# Building a minibinder against acyl carrier protein

The target is acyl carrier protein from Pseudonocardiaceae; the chain used here may be one domain of it.

Target sequence: MTLALTERMDRIREIVAEHLELEVADLDDDSNFIDVYSADSLALMDVLAALEREWGIEIDQSQFARIVDVRSAYEVVAESASW

Starting minibinder, our first parent sequence: SPPSAEERERREEEAEELEEDLEEIIELLEEVLEEDLDPDTRETLARFLRFLRELAPEIVEAFANGEGPPYYFFFRDPERVKREIRRFARRRRR

The predicted pose of the binder on its target:
């Protein structure tokens, strides 16, 4: 895993933890936000907006449903940012 | 093989219920957005409204055709979504 990839993943975890009111240490990259953490739908919309602000991207709305865990959030952001 | 007549009828009833639930959520969002909201709250709710308006017909059609919904969080508890919207609209940020 490259340094840039590690930094990007860590930043995504921080953003997710902040908006879902979790500790970063409690996040697992493959755990579904709603099923595991009981995330609210609107909190997830806040996460989306925060991810867009962090990297100056616009995530297409057709991709919103893909963002169900940290790993899928990374995949969507990476595609939108052309990483 | 094609679904039975009973299975197709059940899917159609569920799709109608989903459509009604989505319409109620959209109406609530429209009502809430008429209030004086802080800018961040307004942005989030407006984006959610746009998301639902643009994808609701697609979600309902996929569900009716037995393709399964790509947006499972709307199917789990639409009444919870409405409660979230009301709670979210009352928040204040500094």
């Amino acid at each position: 895993m490259t340094l840039a990839l590690t930094e990007r993943m860590d930043r995504i975890r921080e953003i997710v933890a902040e908006h879902l009111e979790l500790e970063v240490a409690d996040l697992d990259d493959d755990s579904n936000f709603i099923d595991v953490y009981s995330a609210d739908s609107l909190a997830l919309m806040d996460v989306l907006a925060a991810l867009e602000r962090e990297w100056g991207i616009e995530i297409d709305q057709s991709q919103f449903a893909r963002i169900v865990d940290v790993r899928s959030a990374y995949e969507v952001v990476a595609e939108s940012a052309s990483w | 093989s094609p679904p039975s007549a009973e299975e197709r009828e059940r899917r159609e009833e569920e799709a109608e219920e989903l459509e009604e639930d989505l319409e109620e959520i959209i109406e609530l969002l429209e009502e809430v957005l008429e209030e004086d909201l802080d800018p961040d709250t307004r942005e989030t709710l407006a984006r959610f409204l746009r998301f639902l308006r643009e994808l609701a017909p697609e979600i309902v059609e996929a569900f009716a055709n037995g393709e399964g919904p790509p947006y499972y969080f709307f199917f789990r508890d639409p009444e919870r979504v409405k409660r979230e919207i009301r709670r979210f609209a009352r928040r204040r940020r500094r």

Every structure here is modelled, and any effect on binding described below is a computed prediction, not a laboratory measurement.

## Helix 2 over Met45, Phe64 and Gln61

The first variant carries two mutations in binder helix 2, T44I and E54S. It scores level with the parent sequence, which stays in place. In the parent, binder Thr44 hydrogen-bonds to the target's Asp46; Ile44 gives that up and packs against target Met45 and Asp46 instead. Binder Ser54 keeps the hydrogen bond that Glu54 makes to target Gln61. Perhaps the polar contact lost at 44 and the greasy one gained there roughly cancel.

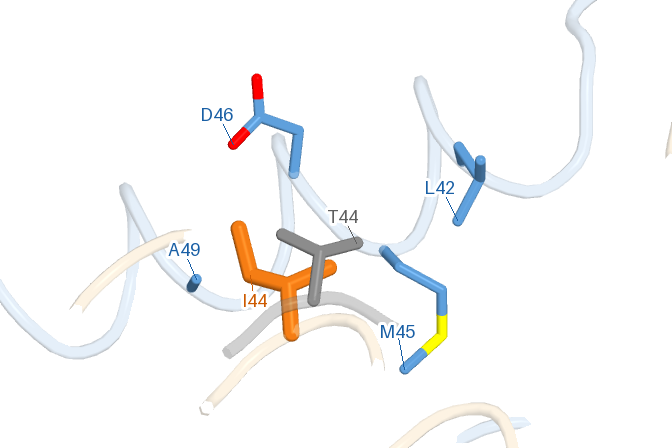
Close-up of T44I, with the old side chain gray, the new one orange, and target residues Leu42, Met45, Asp46 and Ala49 blue. Here and below, any dashes link polar atoms that lie close in one sampled model; some don't hold up in repeat predictions, and the text doesn't count them.

Next come R47H and F51Y, again in helix 2. Together they are predicted to destabilize the complex, so the parent sequence stays. Binder Arg47 lies against target Met45 and Phe64 and forms a salt bridge with target Glu52, while binder Phe51 packs on target Phe64. The model gives no placement of the variant we can trust, so its new contacts can't be read. One possible factor is tyrosine's hydroxyl, which brings polarity to a contact between two aromatic rings.

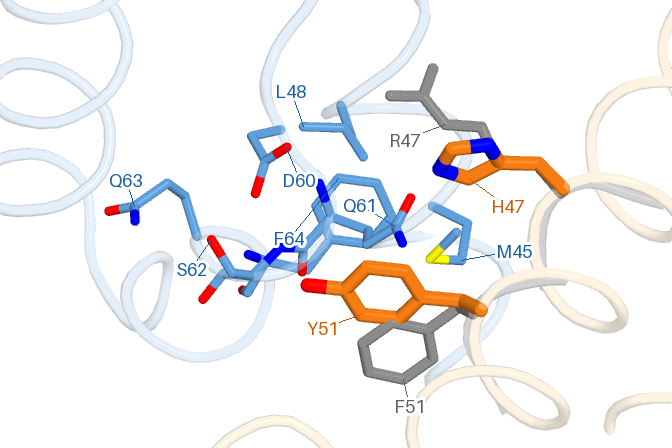
Close-up of R47H and F51Y, the variant laid onto the earlier design's pose, with target residues Met45, Leu48, Asp60, Gln61, Ser62, Gln63 and Phe64.

This variant pairs L55Y, in helix 2, with F88V, in helix 4. In silico it neither outperforms nor underperforms the parent sequence, which we keep. Binder Leu55 only grazes target Gln61, whereas Tyr55 packs on target Gln61 and Ser62 and its side chain hydrogen-bonds to the Ser62 backbone. Val88 still reaches target Leu42, as Phe88 does. Binder Phe48 also picks up target Ser41, but binder Glu84 loses its hydrogen bond to the Ser41 backbone, which may offset some of the gain.

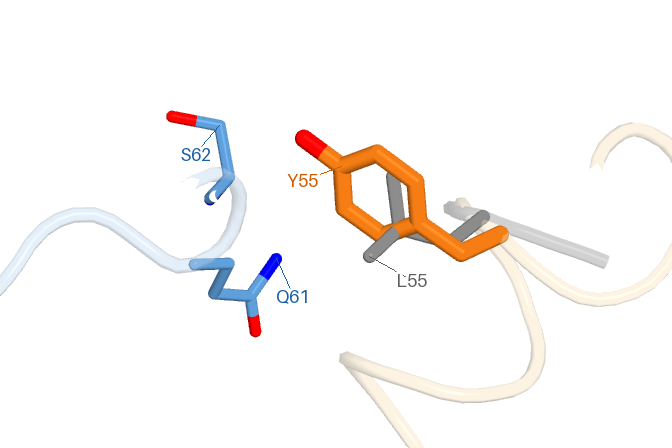
Close-up of L55Y, with target residues Gln61 and Ser62.

Now take E54D in helix 2 with Y72R in helix 3. The prediction is again a tie, and the parent sequence carries on. Binder Asp54 keeps the hydrogen bond to target Gln61 and packs on it too. Tyr72 has no lasting contact with the target, while Arg72 forms a salt bridge with target Asp35. That sounds like profit, but charged groups must give up water to pair, so the net gain may be small.

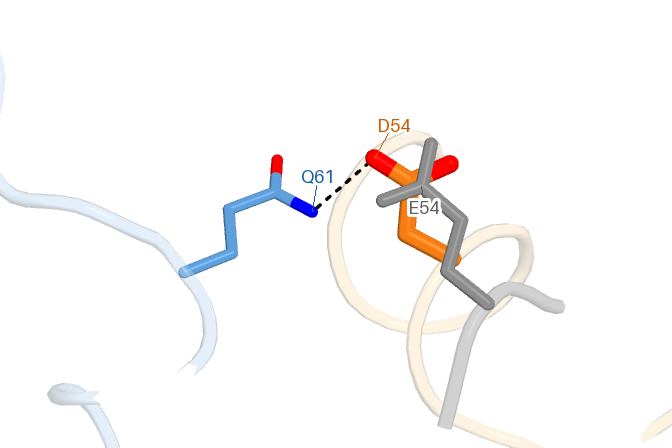
Close-up of E54D, with target residue Gln61.

## Helix 2 and its neighbors around Phe64

The following variant holds T44N and F51E, both in helix 2. It scores far below the parent sequence and is dropped. Thr44 had its hydrogen bond to target Asp46, and Phe51 its packing on target Phe64; the variant's own pose is too uncertain to say what replaces them. The likelier problem is glutamate, which would set a negative charge against a greasy aromatic ring, though the two mutations are not tested apart.

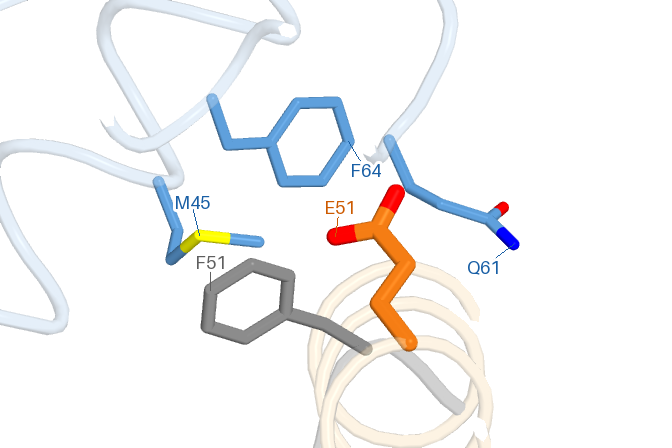
Close-up of F51E, the variant laid onto the earlier design's pose, with target residues Met45, Gln61 and Phe64.

Three mutations arrive together here: F48V in helix 2, Y71M in helix 3 and I85F in helix 4. The variant underperforms the parent sequence in silico, and none of them is kept. In the parent, binder Phe48 packs on target Leu42 and Met45, Tyr71 packs on target Ala65, and Ile85 just grazes target Leu42. No reliable pose shows what follows. Valine is much smaller than phenylalanine, so lost contact area at 48 may contribute.

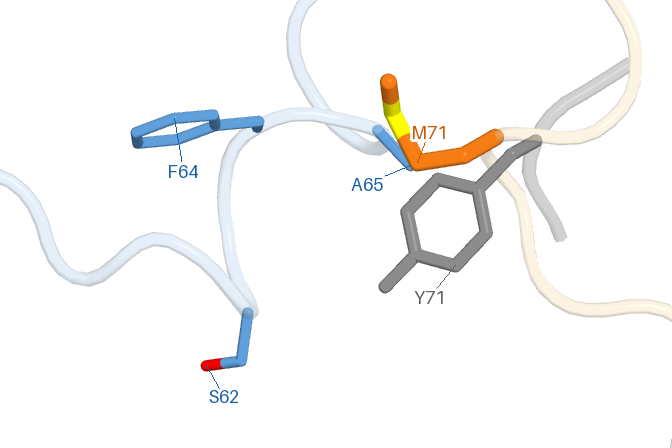
Close-up of Y71M, the variant laid onto the earlier design's pose, with target residues Ser62, Phe64 and Ala65.

Back in helix 2, the neighbors E54H and L55K change at once. The pair is predicted to destabilize the complex, and the parent sequence remains. Binder Glu54 hydrogen-bonds to target Gln61 and Leu55 brushes the same residue; the variant's placement is unclear. Since serine and aspartate at 54 both appear in variants that tie with the parent, the lysine, a charge in place of a greasy side chain, is the more suspect of the two, but nothing isolates it.

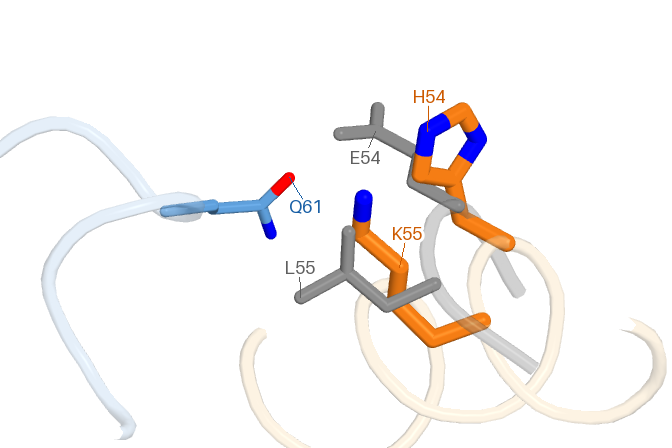
Close-up of E54H and L55K, with target residue Gln61.

## Helix 4 and the tail, facing Leu42, Asp40 and Asp46

Here F88V in helix 4 joins R91L in the loop that follows it. The score is about that of the parent sequence, so we move on without them. Binder Val88 keeps the packing on target Leu42. Leu91 loses the salt bridge that Arg91 makes with target Asp46 and finds no steady partner. Binder Arg93 also pairs with Asp46, which may be why the loss costs so little.

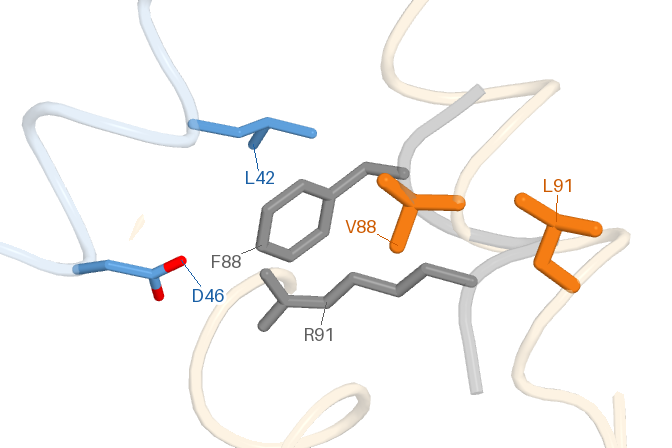
Close-up of F88V and R91L, with target residues Leu42 and Asp46.

Another trio: F51N in helix 2, P70A in the loop before helix 3, and R80Q in helix 4. The variant scores below the parent sequence, which is retained. Phe51 packs on target Phe64, and Pro70 barely meets target Ala65. Arg80 pairs with target Asp40 and hydrogen-bonds to the backbone of target Ser38 and Ala39. The variant's pose can't be trusted. Small, polar asparagine is a poor partner for Phe64, which may explain part of the drop, but the arginine's lost charge could matter as well.

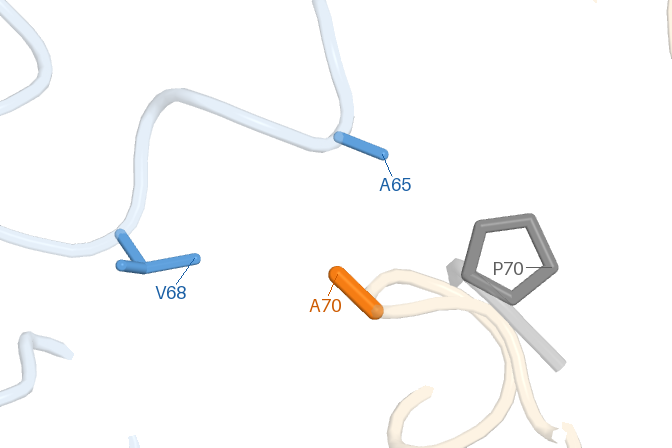
Close-up of P70A, the variant laid onto the earlier design's pose, with target residues Ala65 and Val68.

## The middle of helix 2 and its flanks

Helix 2 now takes R47L and L55F, and helix 3 takes F74W. This variant is predicted to stabilize the complex by a large margin, and all three mutations pass into the new parent sequence. Leu47 gives up the salt bridge to target Glu52 but packs on target Met45, Leu48, Ala49 and Phe64. Phe55 packs on target Gln61 and Ser62. Trp74, where phenylalanine had no steady contact, covers target Ser41, Leu44 and Met45. Binder Glu43 also gains packing and a salt bridge with target Arg53, and Thr44 touches Met45, while the hydrogen bonds from Glu54 to Gln61 and from Glu84 to the Ser41 backbone disappear. More greasy surface against a greasy patch is a fair reading; how the credit divides is unknown.

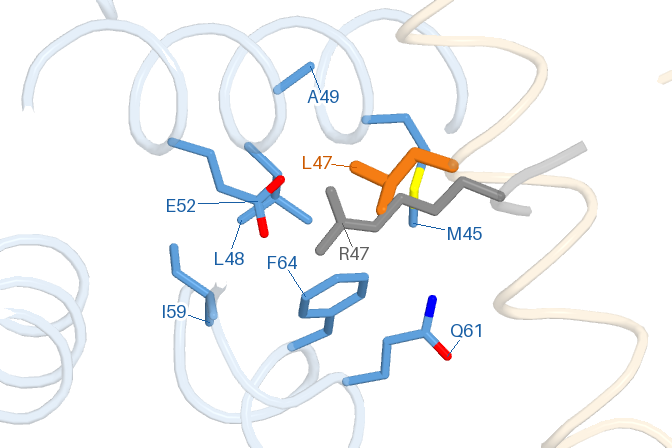
Close-up of R47L, with target residues Met45, Leu48, Ala49, Glu52, Ile59, Gln61 and Phe64.

Against that new parent come L45Q and E54M, both in helix 2. The variant scores far below it and goes no further. Binder Leu45 only skims target Leu42, and Glu54 only skims target Gln61. With no dependable pose to inspect, such slight contacts do not explain so large a fall. Glutamine does bring polarity next to Leu42, but that is at best a partial reason.

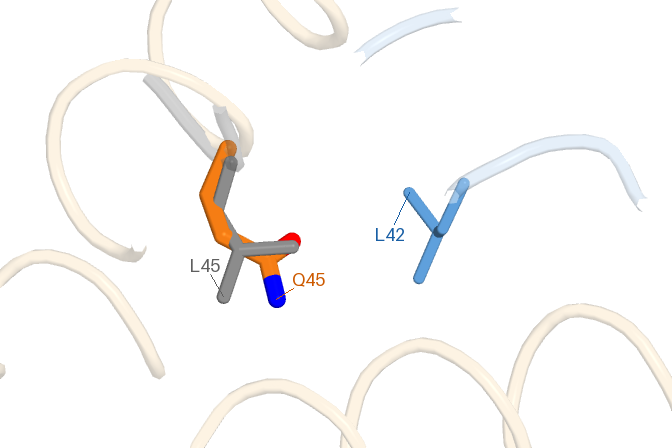
Close-up of L45Q, with target residue Leu42.

The next variant combines L47F in helix 2 with P70R in the loop before helix 3. It is predicted to destabilize the complex strongly, so Leu47 and Pro70 stay. Oddly, the contacts look no poorer: Phe47 keeps all of leucine's partners and adds target Glu52, Arg70 grazes target Ala65 just as proline does, and binder Glu84 regains its hydrogen bond to the Ser41 backbone. The contact picture therefore doesn't account for the result. Phenylalanine's bulk may crowd the site, but that is only a guess.

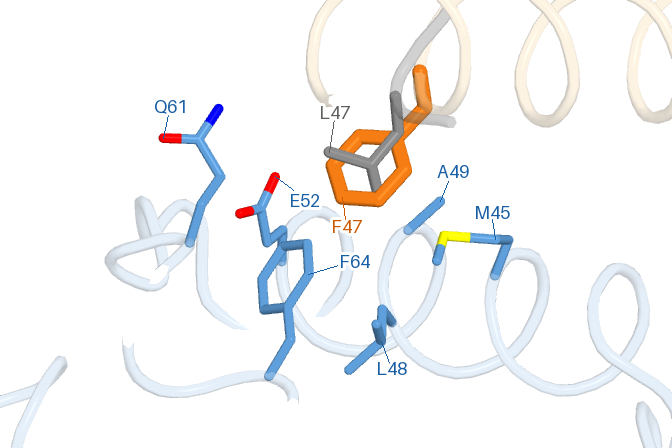
Close-up of L47F, with target residues Met45, Leu48, Ala49, Glu52, Gln61 and Phe64.

R10A in helix 1, E43D in helix 2 and R87E in helix 4 make up the following variant. It ties with the parent sequence and is not adopted. Position 10 has no steady target contact either way. Asp43 keeps the salt bridge to target Arg53 but loses the packing on it, and Glu87 loses arginine's salt bridge to target Asp40. Meanwhile binder Phe48 gains target Ser41 and Phe51 gains target Met45, packing that may balance the lost contacts.

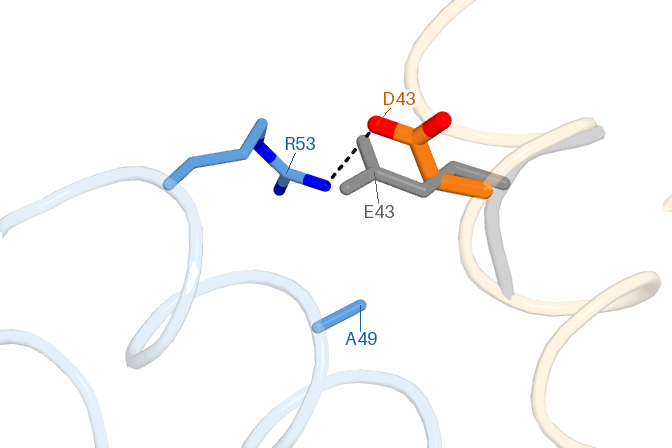
Close-up of E43D, with target residues Ala49 and Arg53.

## Helix 3 beside Ala65 and Met45

F51M in helix 2 is paired with Y71H in helix 3. The variant underperforms the parent sequence in silico, and both aromatics are retained. Met51 still packs on target Phe64 but lets go of target Gln61. Tyr71 packs on target Phe64 and Ala65; His71 leaves both and packs on target Val68. Binder Phe48 does gain target Ser41. Histidine is smaller and more polar than tyrosine, which may suit this greasy spot less well.

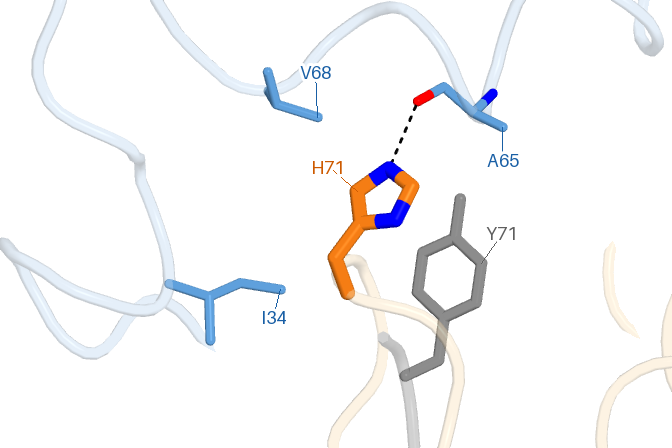
Close-up of Y71H, the old binder laid onto the new pose, with target residues Ile34, Ala65 and Val68.

Next are T44F and L45Y in helix 2, with W74R in helix 3. The variant falls far below the parent sequence, which stands. Binder Thr44 packs on target Met45 and hydrogen-bonds to target Asp46, Leu45 lightly touches target Leu42, and Trp74 covers target Ser41, Leu44 and Met45. The new pose is not reliable enough to read. Putting arginine's charge where tryptophan met Leu44 and Met45 is a plausible cause, though the bulkier residues at 44 and 45 may share the blame.

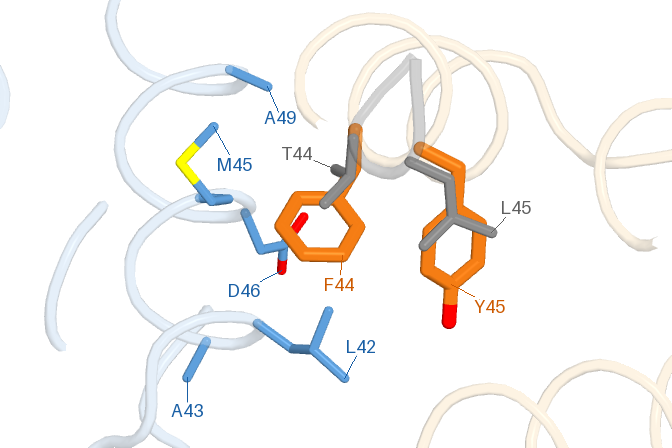
Close-up of T44F and L45Y, with target residues Leu42, Ala43, Met45, Asp46 and Ala49.

## The Gln61 corner and the Ala65 side

Helix 2 now receives R50L and F55M. The variant outperforms the parent sequence in silico, a plain gain, and both mutations go forward. Met55 keeps phenylalanine's packing on target Gln61 and Ser62. Arg50 brushes target Glu58 and Gln61, and Leu50 brushes only Gln61. Elsewhere, binder Glu54 now packs on Gln61 and Trp74 reaches target Ile34. Removing a positive charge that had no firm partner may help, but the two mutations are not separated.

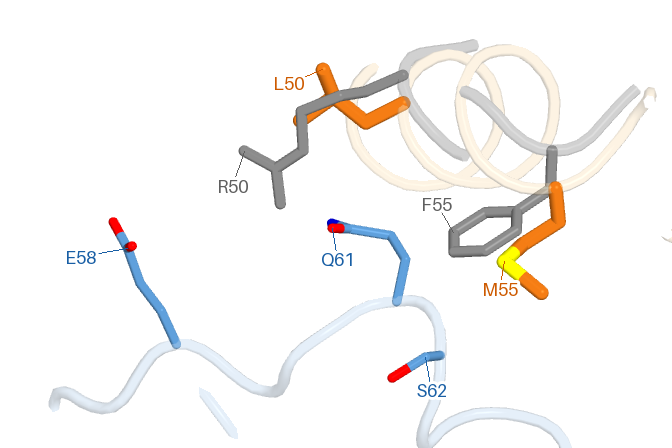
Close-up of F55M and R50L, with target residues Glu58, Gln61 and Ser62.

L45F in helix 2 and Y71R in helix 3 come as a pair. They score far below the updated parent sequence and are discarded. Phe45 packs properly on target Leu42, and Arg71 swaps target Ala65 for packing on Asn32 and a salt bridge with Asp35. But the whole binder shifts: Phe51 gains target Met45 and loses Gln61, Tyr72 moves onto Ala65, and Met55 loses both Gln61 and Ser62. The new salt bridge apparently doesn't repay that lost packing.

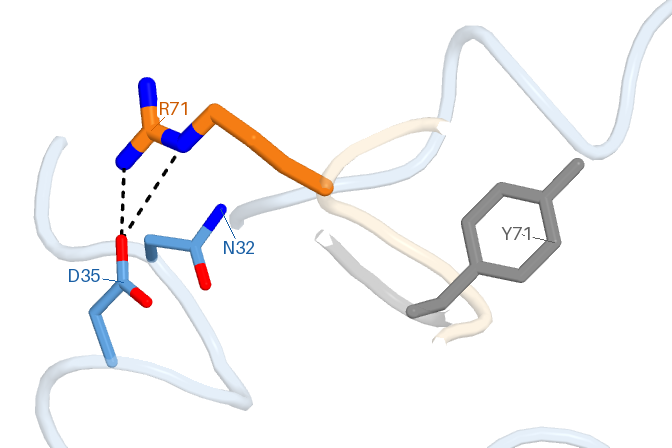
Close-up of Y71R, the old binder laid onto the new pose, with target residues Asn32 and Asp35.

## The Asp40 and Arg53 ends

Two acids change to asparagine: E54N in helix 2 and E84N in helix 4. The variant is predicted to stabilize the complex, again a plain gain, and becomes the parent sequence. Asn54 hydrogen-bonds to target Gln61, where glutamate merely packed. Glu84 sits near target Asp40, like charge by like charge, while packing on Asp40 and Leu42 and hydrogen-bonding to Ser41; Asn84 hydrogen-bonds to Asp40 instead. Phe51 gains target Met45, and Trp74 gains Phe64 plus a hydrogen bond from its own backbone to Ser41, though Met55 loses Ser62. Relief of the repulsion at Asp40 may be part of the benefit.

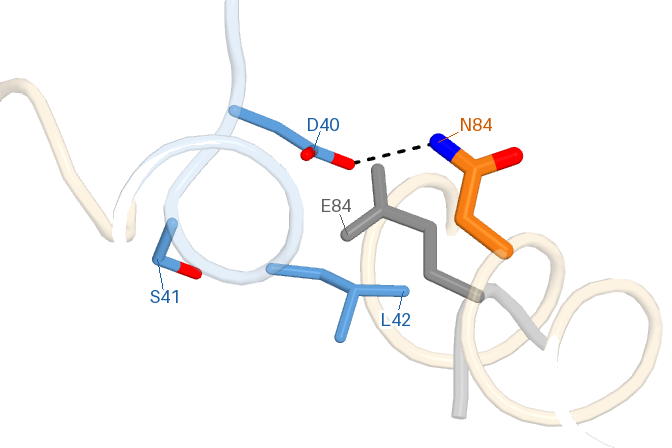
Close-up of E84N, with target residues Asp40, Ser41 and Leu42.

E43D returns in helix 2, this time with R76A in helix 3. The variant scores below the parent sequence, so neither is kept. Asp43 holds the salt bridge to target Arg53 but not the packing, and Ala76 loses a faint touch on target Ile34. Met55 gains Ser62 and Phe73 gains Ile34, yet Phe48 loses Ser41, and Trp74 loses both Phe64 and its backbone hydrogen bond to Ser41. Those losses fit the lower score, but which mutation causes them is unclear.

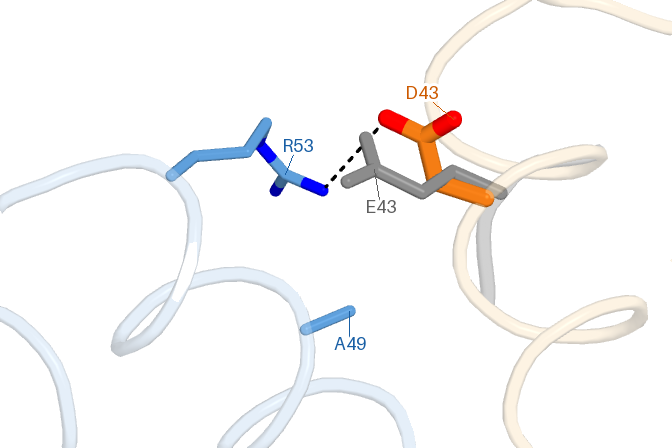
Close-up of E43D, with target residues Ala49 and Arg53.

## The best design

The overall best is therefore the parent sequence left standing, with R47L, R50L, E54N, L55M, F74W and E84N relative to the start. It is predicted to bind far better than the starting design.

Final sequence: SPPSAEERERREEEAEELEEDLEEIIELLEEVLEEDLDPDTRETLALFLLFLRNMAPEIVEAFANGEGPPYYFWFRDPERVKRNIRRFARRRRR

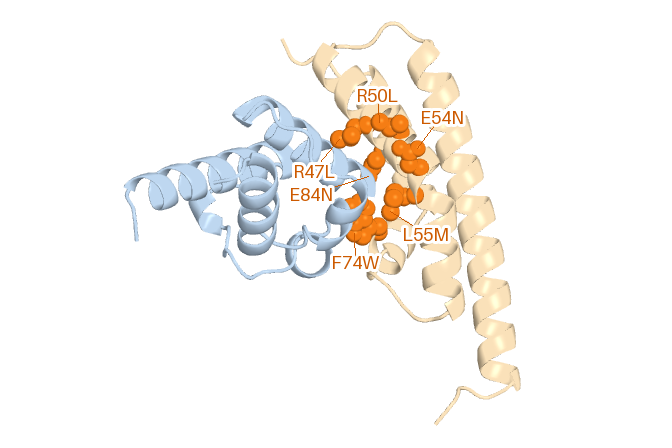
The whole final complex, target pale blue and binder pale orange, with the side chains that differ from the start shown as orange spheres.

## What this target wants from a binder

The predictions favor a greasy, well-fitted helix 2 over target Leu42, Met45, Ala49 and Phe64. Position 51 wants phenylalanine: tyrosine, glutamate, asparagine and methionine all appear in variants that score lower, though never alone. Position 47 favors leucine, with histidine and phenylalanine both in losing pairs. Leucine at 45 looks worth keeping, since glutamine, tyrosine and phenylalanine each accompany a steep fall, even though its target contact is slight. Phe48 has a single, unisolated test, but its contacts with Leu42 and Met45 argue for retaining it.

From helix 3, the predictions favor tryptophan at 74, reaching Ser41, Leu44 and Met45, and tyrosine at 71 against Ala65. Methionine, histidine and arginine at 71 all sit in weaker variants.

The rim is polar and more forgiving. Near Gln61, position 54 accepts serine or aspartate without visible change, and asparagine belongs to a winning pair. Position 55 does well with methionine, while lysine appears only in a losing one. An acid at 43 can pair with Arg53. Near Asp40, a neutral asparagine at 84 looks preferable to glutamate, and Arg80 is a sensible residue to keep. Valine at 88 is tolerated.

What to avoid, on these predictions, is charge facing Phe64 or Met45, and negative charge beside Asp40. Nor should a new salt bridge or a longer set of contacts be trusted by itself: variants with each still score far lower. Most mutations traveled in company, so these are preferences to test, not rules.